User: The target is a cysteine dioxygenase family protein from a Planctomycetota bacterium, possibly just one domain of it, and the binder is an antibody Fv.

Target: MTTSPDPTFAPPIRRLLDRVAAAAKLNDIEATCAGVKAALCEEIVDGGLELPRELVRPASDRYARRLLAKCPDNLFAIVIMVWGTGQGTPIHDHAGKWCVECVYDGRIKVTSYDRLEETETTARFRAEDVVFAEKGNAGALIPPRDYHVIENAREAPSVTIHVYGGEMDGCHAFFPLEADCYEKKWCDLCYTPIE

Starting binder: VH: QVQLVQSGAELKKPGSSVKVSCKASGYTSTNGTYNWVKQAPGQGLEWIGRINTFIDTTHYNQDFKDKATLTVDKSTNTAYMELSSLRSEDTAVYYCARVGPPPSQDWGQGTLVTVSS VL: DIQMTQSPSTLSASVGDRVTITCKASENIGDEASWYQQKPGKAPKLLIYGTSKLQTGVPSRFSGSGSGTDFTLTISSLQPDDFATYYCGQYDVDSKTFGQGTKVEVK

Folding the sequences together gives this model.
Amino acid sequence: MTTSPDPTFAPPIRRLLDRVAAAAKLNDIEATCAGVKAALCEEIVDGGLELPRELVRPASDRYARRLLAKCPDNLFAIVIMVWGTGQGTPIHDHAGKWCVECVYDGRIKVTSYDRLEETETTARFRAEDVVFAEKGNAGALIPPRDYHVIENAREAPSVTIHVYGGEMDGCHAFFPLEADCYEKKWCDLCYTPIE
Amino acid sequence: QVQLVQSGAELKKPGSSVKVSCKASGYTSTNGTYNWVKQAPGQGLEWIGRINTFIDTTHYNQDFKDKATLTVDKSTNTAYMELSSLRSEDTAVYYCARVGPPPSQDWGQGTLVTVSS
Amino acid sequence: DIQMTQSPSTLSASVGDRVTITCKASENIGDEASWYQQKPGKAPKLLIYGTSKLQTGVPSRFSGSGSGTDFTLTISSLQPDDFATYYCGQYDVDSKTFGQGTKVEVK
Repeated sequence: MTTSPDPTFAPPIRRLLDRVAAAAKLNDIEATCAGVKAALCEEIVDGGLELPRELVRPASDRYARRLLAKCPDNLFAIVIMVWGTGQGTPIHDHAGKWCVECVYDGRIKVTSYDRLEETETTARFRAEDVVFAEKGNAGALIPPRDYHVIENAREAPSVTIHVYGGEMDGCHAFFPLEADCYEKKWCDLCYTPIE
Repeated sequence: QVQLVQSGAELKKPGSSVKVSCKASGYTSTNGTYNWVKQAPGQGLEWIGRINTFIDTTHYNQDFKDKATLTVDKSTNTAYMELSSLRSEDTAVYYCARVGPPPSQDWGQGTLVTVSS
Repeated sequence: DIQMTQSPSTLSASVGDRVTITCKASENIGDEASWYQQKPGKAPKLLIYGTSKLQTGVPSRFSGSGSGTDFTLTISSLQPDDFATYYCGQYDVDSKTFGQGTKVEVK
């Protein structure tokens, strides 16, 4: 299972795709996530990675979610997220997929959560850690310890790069119901139009 | 710190409408759930409905489905409840209550709406 | 619609008494029951959720028990600060309802 970089991608993007593909072929999720994390951090900080302008435009009513590249055999997908002022997520999982997230530009607040209980329609959570992340800072999310919230932490848009272990077109999201109890919903994830 | 501040008391005539605000401040998360609760003079608590600020989904008590409209302004982190076609039995204190994150429950100070001819 | 029927409606007690308030749901609500305290002129305050879990900052003399349709709030030794009105409630993904209230007053 491999990807071939699109020859029309700029060299830093092609290099990122090659490195992510190599890491995704490792037969160890922890090694894969470590390799993807290193690729993202190094290409963003030192490699001259510049995302196309049309992928980083914020949306007015919610965060933007745009596909950069998808492996033909669905081994991984790379998604660009753009967070306008005051934008963020509910508590959510990653549909059983590993995920590596890195700040491309700006400042993000990440809150990780422990799941205490779960039913078909509800779950209880306890906040575990709060981390502020800036350009080149990355984290790995490996089920079942992948519940978190991402929030923009500055007064201008922030941009993150997300690599998933396969295309993620939905996830569970959790909305407050009572005290530490949350309503569990399956949410479809769509790509924001490129404009 | 965190707080919910509701708009001030309202004196209204029958048949008019009122819009009560509930401004959340000090919260870092945009994903809150706002419940609205009615308490008529000398009476118990009656749930009106809830709205989540992130997905704008609403749930209403069936008794209030044609009376109350819940909205949220994400840019100001303010929840609203509008009561239409006011009648004397709508005279009550109206509370907003926010449920996490963080996992907590906070109540506004209440808004007295008085409907008299 | 889920109804919450609370009893008694009024209860006279003295400081130090063990106080028990009951609540019956019209259908099985699992453990999705809550208890609130309200003092005159104040907003309600959540005491217990999930039938038996104490909200942060609530004294340990408060406890909750029950399951299914029958729920109980117990104050093991009533304190002067505990004279108030108490409401049970249910919370599910579709609705939230309150009991009629129990006023705990000085004997």

Where is the site?

Reply: It spans strands and loops, including the stretch from Phe175 to Lys185 and the loop from Gly86 to Pro90. H: and L: mark the binder's heavy and light chains, and unprefixed residues are the target's. Numbering is sequential along each chain. All structures and outcomes here are computed predictions, and real binding may differ.

User: With the starting binder as the template, would I regret ordering H:proline 103 to alanine with L:aspartate 92 to asparagine?

Reply: Not really; predicted binding is about the same. In CDR-H3, H:Pro103 rests against Asp180, while alanine finds no lasting contact. L:92, in CDR-L3, only grazes Leu177 either way. The proline's contact seems dispensable here, and the template stays.

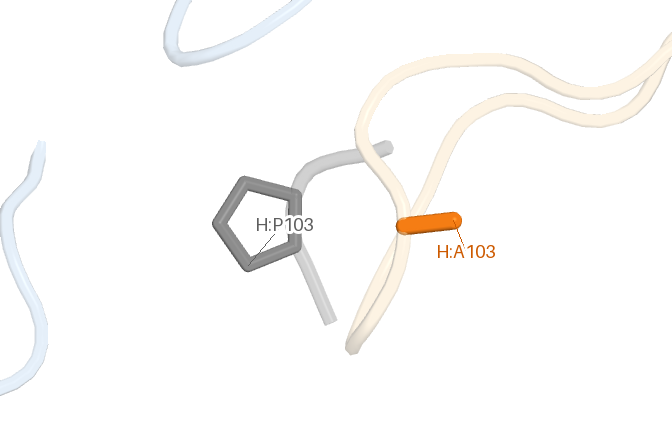
H:proline 103 to alanine, with no target residue near enough to draw; close-ups show old side chains in gray, new ones in orange and target residues in blue. Dashes in these pictures mark polar contacts in a single prediction; only those that persist from model to model count as bonds in the text.

User: Does H:isoleucine 55 to valine impair binding?

Reply: No, modelled binding is essentially intact. Both branched, hydrophobic side chains lie against Phe175 from CDR-H2, so isoleucine's extra carbon appears to add little. The template keeps isoleucine.

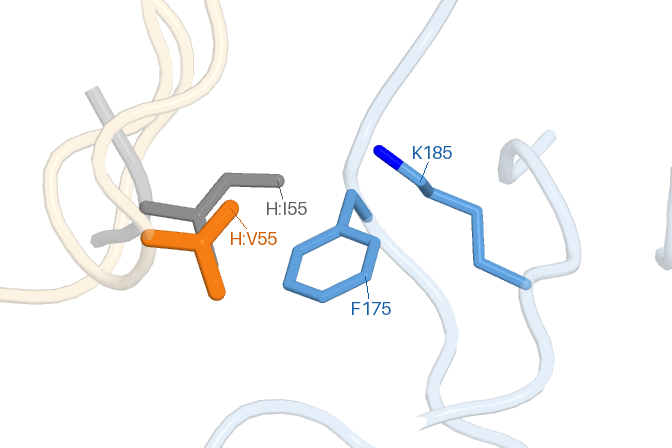
H:isoleucine 55 to valine, with Phe175 and Lys185.

User: Would H:threonine 57 to glutamate be preferred over the template?

Reply: Yes, it is predicted to bind better. This CDR-H2 threonine hardly reaches Lys185, whereas the longer, negatively charged glutamate forms a salt bridge with it. That probably outweighs repulsion from nearby Glu183. H:Phe54 loses touch with Gly88, but CDR-H1 gains packing on Glu151 and a backbone hydrogen bond to Gly86. This variant becomes the template.

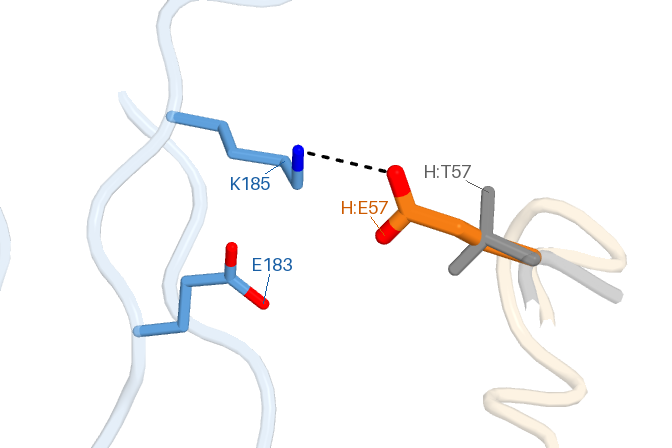
H:threonine 57 to glutamate, with Glu183 and Lys185.

User: Does binding survive H:proline 103 to serine with L:glutamate 32 to leucine?

Reply: Yes, and it is expected to improve. Serine sits against Ala179, where proline meets Asp180. L:32, in CDR-L1, only brushes Cys181 before and after. Serine may free the loop, and leucine removes a negative charge near an acidic stretch of the target, but neither can be credited alone. Both enter the template.

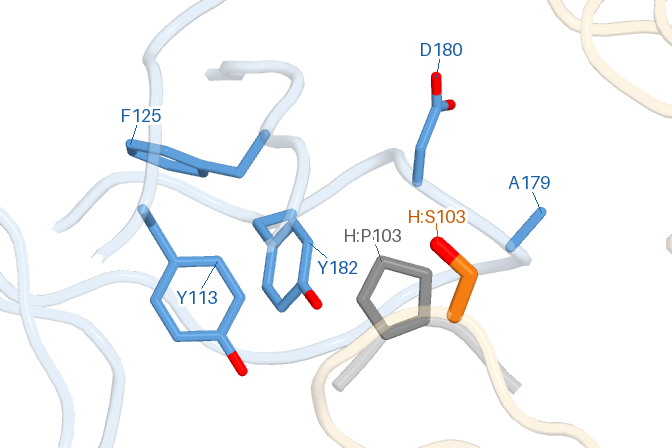
H:proline 103 to serine, with Tyr113, Phe125, Ala179, Asp180 and Tyr182.

User: Is H:asparagine 52 to tryptophan with H:glutamate 57 to tryptophan an order I'd regret?

Reply: Probably; predicted binding is far worse. In the template, H:Asn52 lies against Phe175 and H:Glu57 pairs with Lys185. The variant has no reliable placement on the target, so its contacts cannot be read. Two bulky rings may crowd CDR-H2, and tryptophan cannot form the salt bridge. The template stays.

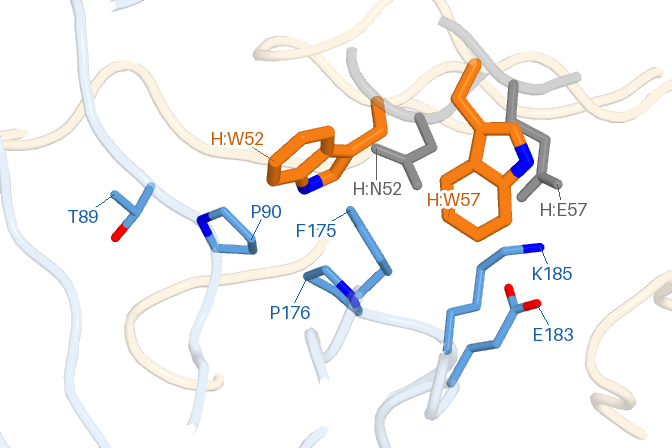
H:asparagine 52 and H:glutamate 57 to tryptophan, with Phe175, Pro176, Glu183 and Lys185.

User: Is binding impaired by H:asparagine 35 to tyrosine with H:arginine 50 to aspartate?

Reply: Yes, severely, in the prediction. Asparagine in CDR-H1 only skims Leu177, while tyrosine hydrogen-bonds to Glu178. However, the CDR-H2 arginine's light touch on Leu177 and Glu183 disappears, and CDR-H1 loses its hold on Glu151. Swapping positive for negative near Glu183 may be costly, as may tyrosine's bulk. Neither is kept.

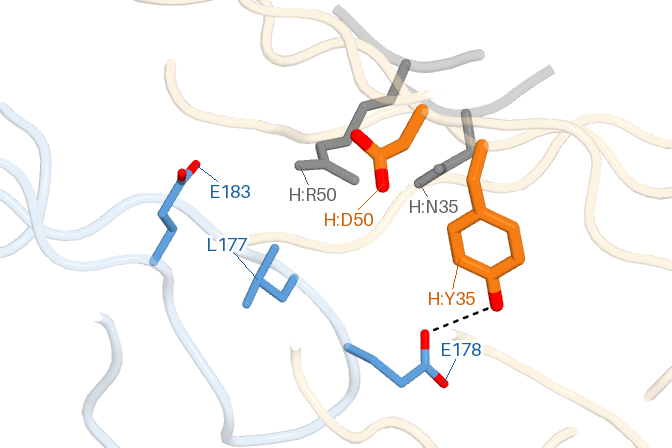
H:asparagine 35 to tyrosine and H:arginine 50 to aspartate, with Leu177, Glu178 and Glu183.

User: Would H:glutamate 57 to serine with H:serine 103 to proline be favored over the template?

Reply: No, the template is predicted to bind much better. Serine at H:57 is short and uncharged, and gives up the Lys185 salt bridge. Proline trades Ala179 for Asp180 again, and CDR-H1 slips off Glu151. The result fits a useful role for the salt bridge, though the proline may share the blame. The template stands.

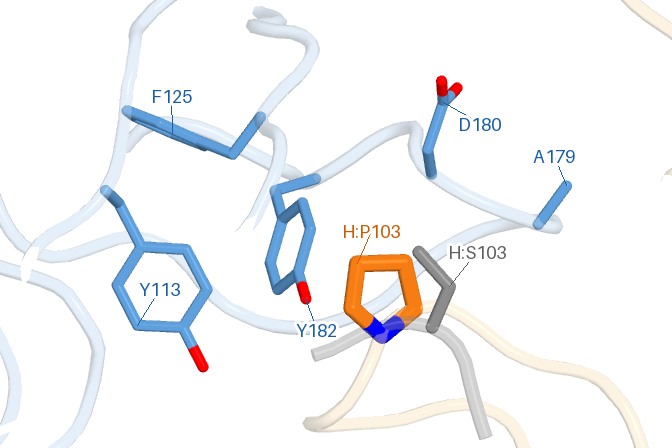
H:serine 103 to proline, with Tyr113, Phe125, Ala179, Asp180 and Tyr182.

User: Does binding come through H:proline 101 to leucine intact?

Reply: No, it is expected to weaken. This CDR-H3 proline nestles against Val149, Pro176 and Tyr182. Leucine keeps those contacts and adds Ile91, but CDR-H1 loses packing and a hydrogen bond at Glu151. Perhaps the larger side chain nudges the binder aside, or the loop needs proline's rigidity. Proline stays.

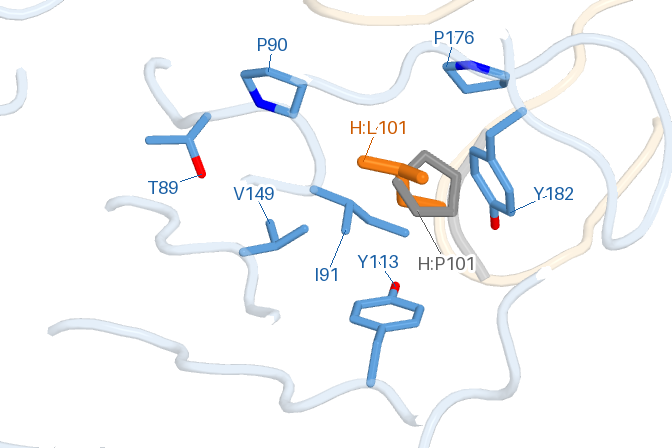
H:proline 101 to leucine, with Ile91, Val149, Pro176 and Tyr182.

User: Would I regret H:glycine 32 to valine with H:glutamine 105 to glutamate?

Reply: Not really; computed binding hardly changes. Valine in CDR-H1 just touches Pro176, where glycine has no stable contact. In CDR-H3, glutamine's hydrogen bond to Glu178 gives way to two negative charges side by side. That looks unfavorable, but CDR-H1 may compensate: H:Thr28 and H:Ser29 leave Glu151, while H:Tyr27 hydrogen-bonds to it and H:Asn31 gains Pro90 and the Phe174 backbone. The template is unchanged.

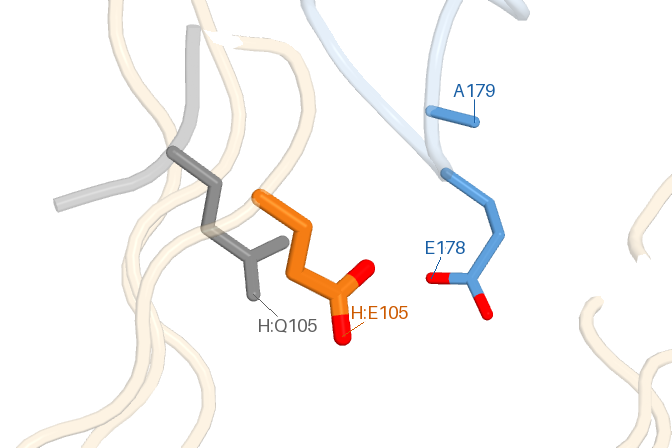
H:glutamine 105 to glutamate, with Glu178 and Ala179.

User: Does L:alanine 33 to leucine with L:tyrosine 91 to threonine impair binding?

Reply: No, it improves predicted binding. L:33, in CDR-L1, makes no steady target contact in either form. In CDR-L3, tyrosine lies against Glu178 and Cys181, while threonine meets Leu177 and Glu178, and L:Leu32 now settles onto Cys181. The smaller threonine may make room, or L:Leu33 may reshape its loop from behind. Both join the template.

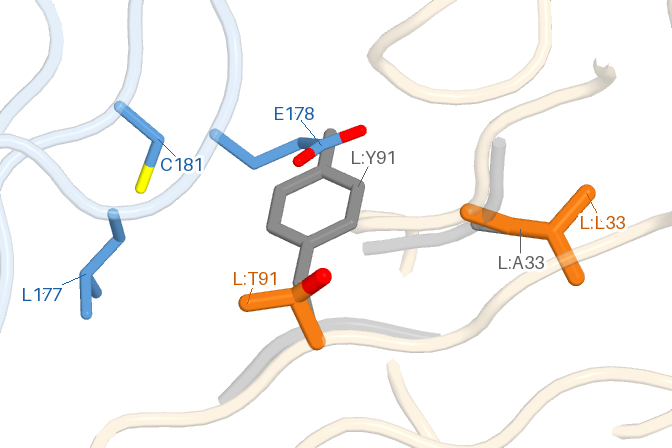
L:tyrosine 91 to threonine and L:alanine 33 to leucine, with Leu177, Glu178 and Cys181.

User: Is L:tyrosine 49 to arginine with L:lysine 96 to histidine preferable to the template?

Reply: No, the template binds far better in the model. The framework tyrosine covers Ala179 and Asp180, while arginine keeps only Ala179. In CDR-L3, lysine forms a salt bridge with Glu178 that the shorter, mostly neutral histidine loses. CDR-H1 also sheds packing on Lys109 and Glu151, and a salt bridge gained between H:Arg50 and Glu183 does not make up the losses. Neither mutation is kept.

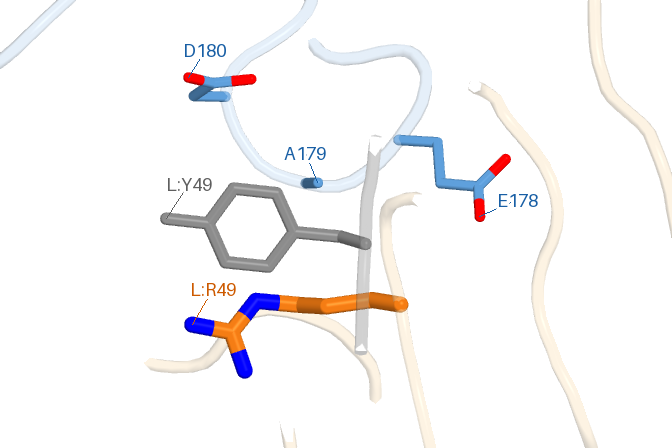
L:tyrosine 49 to arginine, with Glu178, Ala179 and Asp180.

User: Does binding survive L:aspartate 31 to tyrosine with L:tyrosine 49 to proline?

Reply: No, predicted binding weakens. The CDR-L1 aspartate pairs with Arg124, though it sits near the like-charged Glu117. Tyrosine merely leans on Arg124. Proline at L:49 keeps Ala179 but loses Asp180, and H:Thr28 lets go of Lys109. Either the lost salt bridge or the lost aromatic ring could be responsible. The template stays.

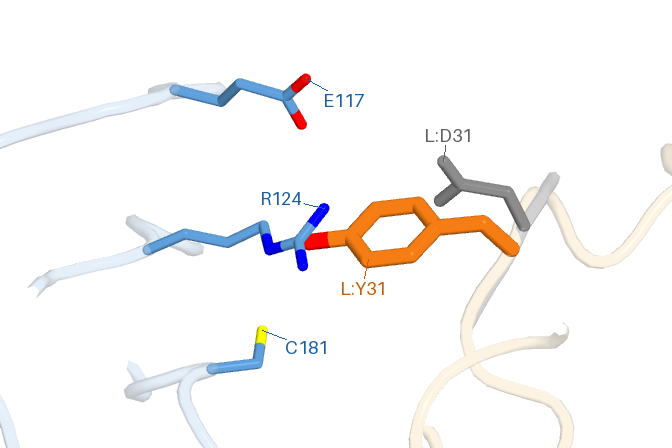
L:aspartate 31 to tyrosine, with Glu117, Arg124 and Cys181.

User: Is H:glycine 100 to methionine with H:serine 103 to leucine something I'd regret ordering?

Reply: Not really; expected binding is about level. In CDR-H3, glycine grazes Pro176 and Tyr182, and methionine grazes Glu151 and Pro176. In the current template, H:Ser103 touches Asp180 and hydrogen-bonds to Tyr182. Leucine drops that bond but covers Ala179 and Asp180. New packing by H:Pro101 and H:Pro102 may offset H:Thr28 leaving Lys109 and Glu151. The template is retained.

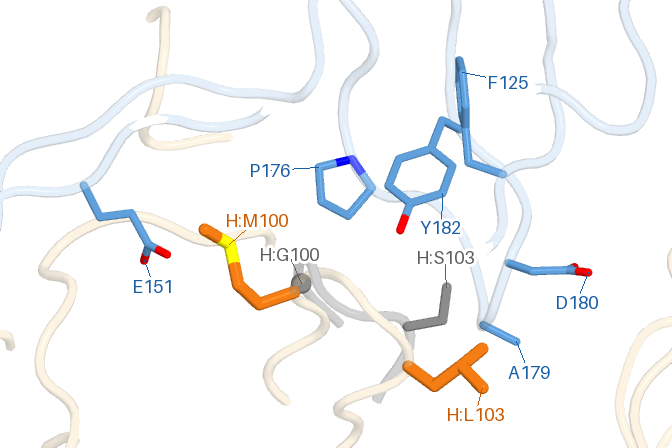
H:serine 103 to leucine and H:glycine 100 to methionine, with Glu151, Pro176, Ala179, Asp180 and Tyr182.

User: Does H:asparagine 31 to alanine impair binding?

Reply: Yes, modelled binding is impaired. This CDR-H1 asparagine hydrogen-bonds to the Gly88 backbone. Alanine has no polar side chain and only skims Thr89 and Pro90. Neighboring H:Thr30 also loses its hydrogen bonds to Gly86, which suggests that asparagine helps hold the two loops together. It stays in the template.

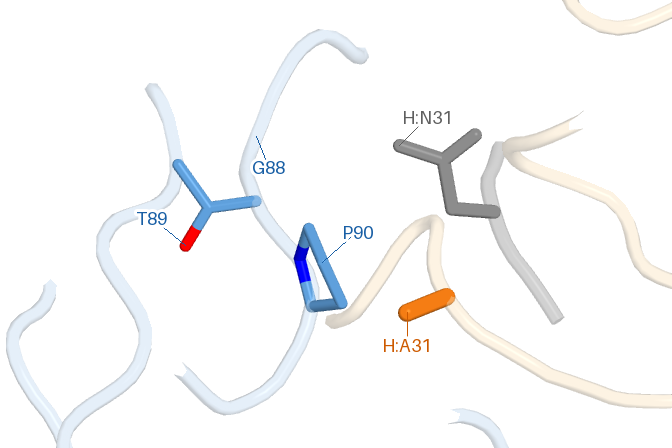
H:asparagine 31 to alanine, with Gly88, Thr89 and Pro90.

User: Would H:serine 103 to aspartate with L:tyrosine 49 to lysine be preferred over the template?

Reply: No, the template is predicted to bind far better. Both new residues contact Ala179 but lose Asp180, and serine's hydrogen bond to Tyr182 goes too. H:Thr28 also leaves Lys109. Aspartate may be repelled by this acidic stretch, while lysine, like arginine before it, forms no salt bridge with Asp180. The template stays.

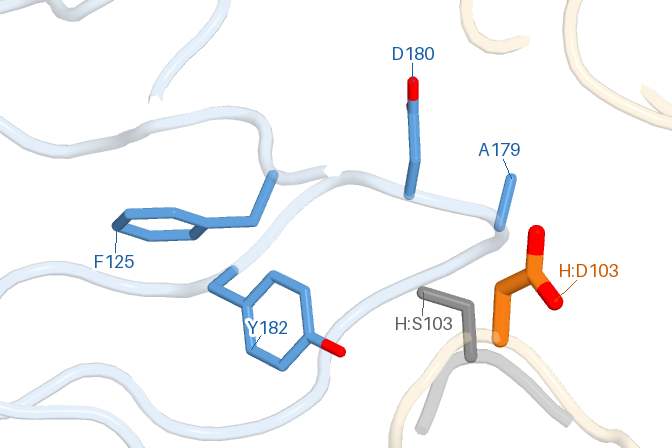
H:serine 103 to aspartate, with Phe125, Ala179, Asp180 and Tyr182.

User: Which design comes out best overall?

Reply: The current template, which carries H:Glu57, H:Ser103, L:Leu32, L:Leu33 and L:Thr91. It is predicted to bind far better than the starting binder, with a confidently modelled interface.

Final binder: VH: QVQLVQSGAELKKPGSSVKVSCKASGYTSTNGTYNWVKQAPGQGLEWIGRINTFIDETHYNQDFKDKATLTVDKSTNTAYMELSSLRSEDTAVYYCARVGPPSSQDWGQGTLVTVSS VL: DIQMTQSPSTLSASVGDRVTITCKASENIGDLLSWYQQKPGKAPKLLIYGTSKLQTGVPSRFSGSGSGTDFTLTISSLQPDDFATYYCGQTDVDSKTFGQGTKVEVK

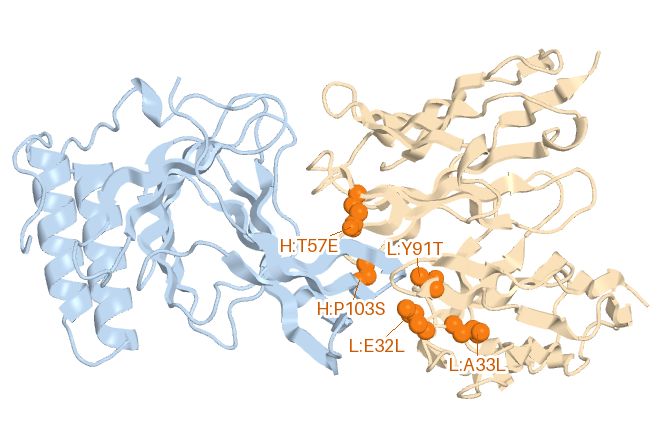
The whole final complex, with the target in pale blue, the binder in pale orange and side chains that differ from the start as orange spheres.

User: What does this target want from a binder?

Reply: The predictions favor a close fit along Phe175 to Lys185. Phe175 takes hydrophobic packing from H:Phe54 and H:Ile55, where valine also serves. Pro176 is met by H:Thr33, H:Val99 and the compact H:Pro101. Glu178 pairs with positive L:Lys96 and hydrogen-bonds to H:Gln105, L:Ser34 and L:Tyr36. Aromatic L:Tyr49 covers Ala179 and Asp180, and L:Leu32 meets Cys181 beside a small L:Thr91.

Around that core, they favor an acid at H:57 for Lys185 and asparagine at H:31 for the Gly88 backbone, both supported by single mutations. L:Asp31 supplies an acid for Arg124, and small polar residues at H:28 to H:30 reach Lys109, Glu151 and Gly86. H:103 tolerates several uncharged side chains.

They disfavor leucine at H:101 and alanine at H:31. With less certainty, because these mutations come in pairs, they also argue against tryptophans at H:52 and H:57, aspartate at H:50 or H:103, replacing L:Tyr49, and giving up the salt bridges to Lys185, Glu178 or Arg124.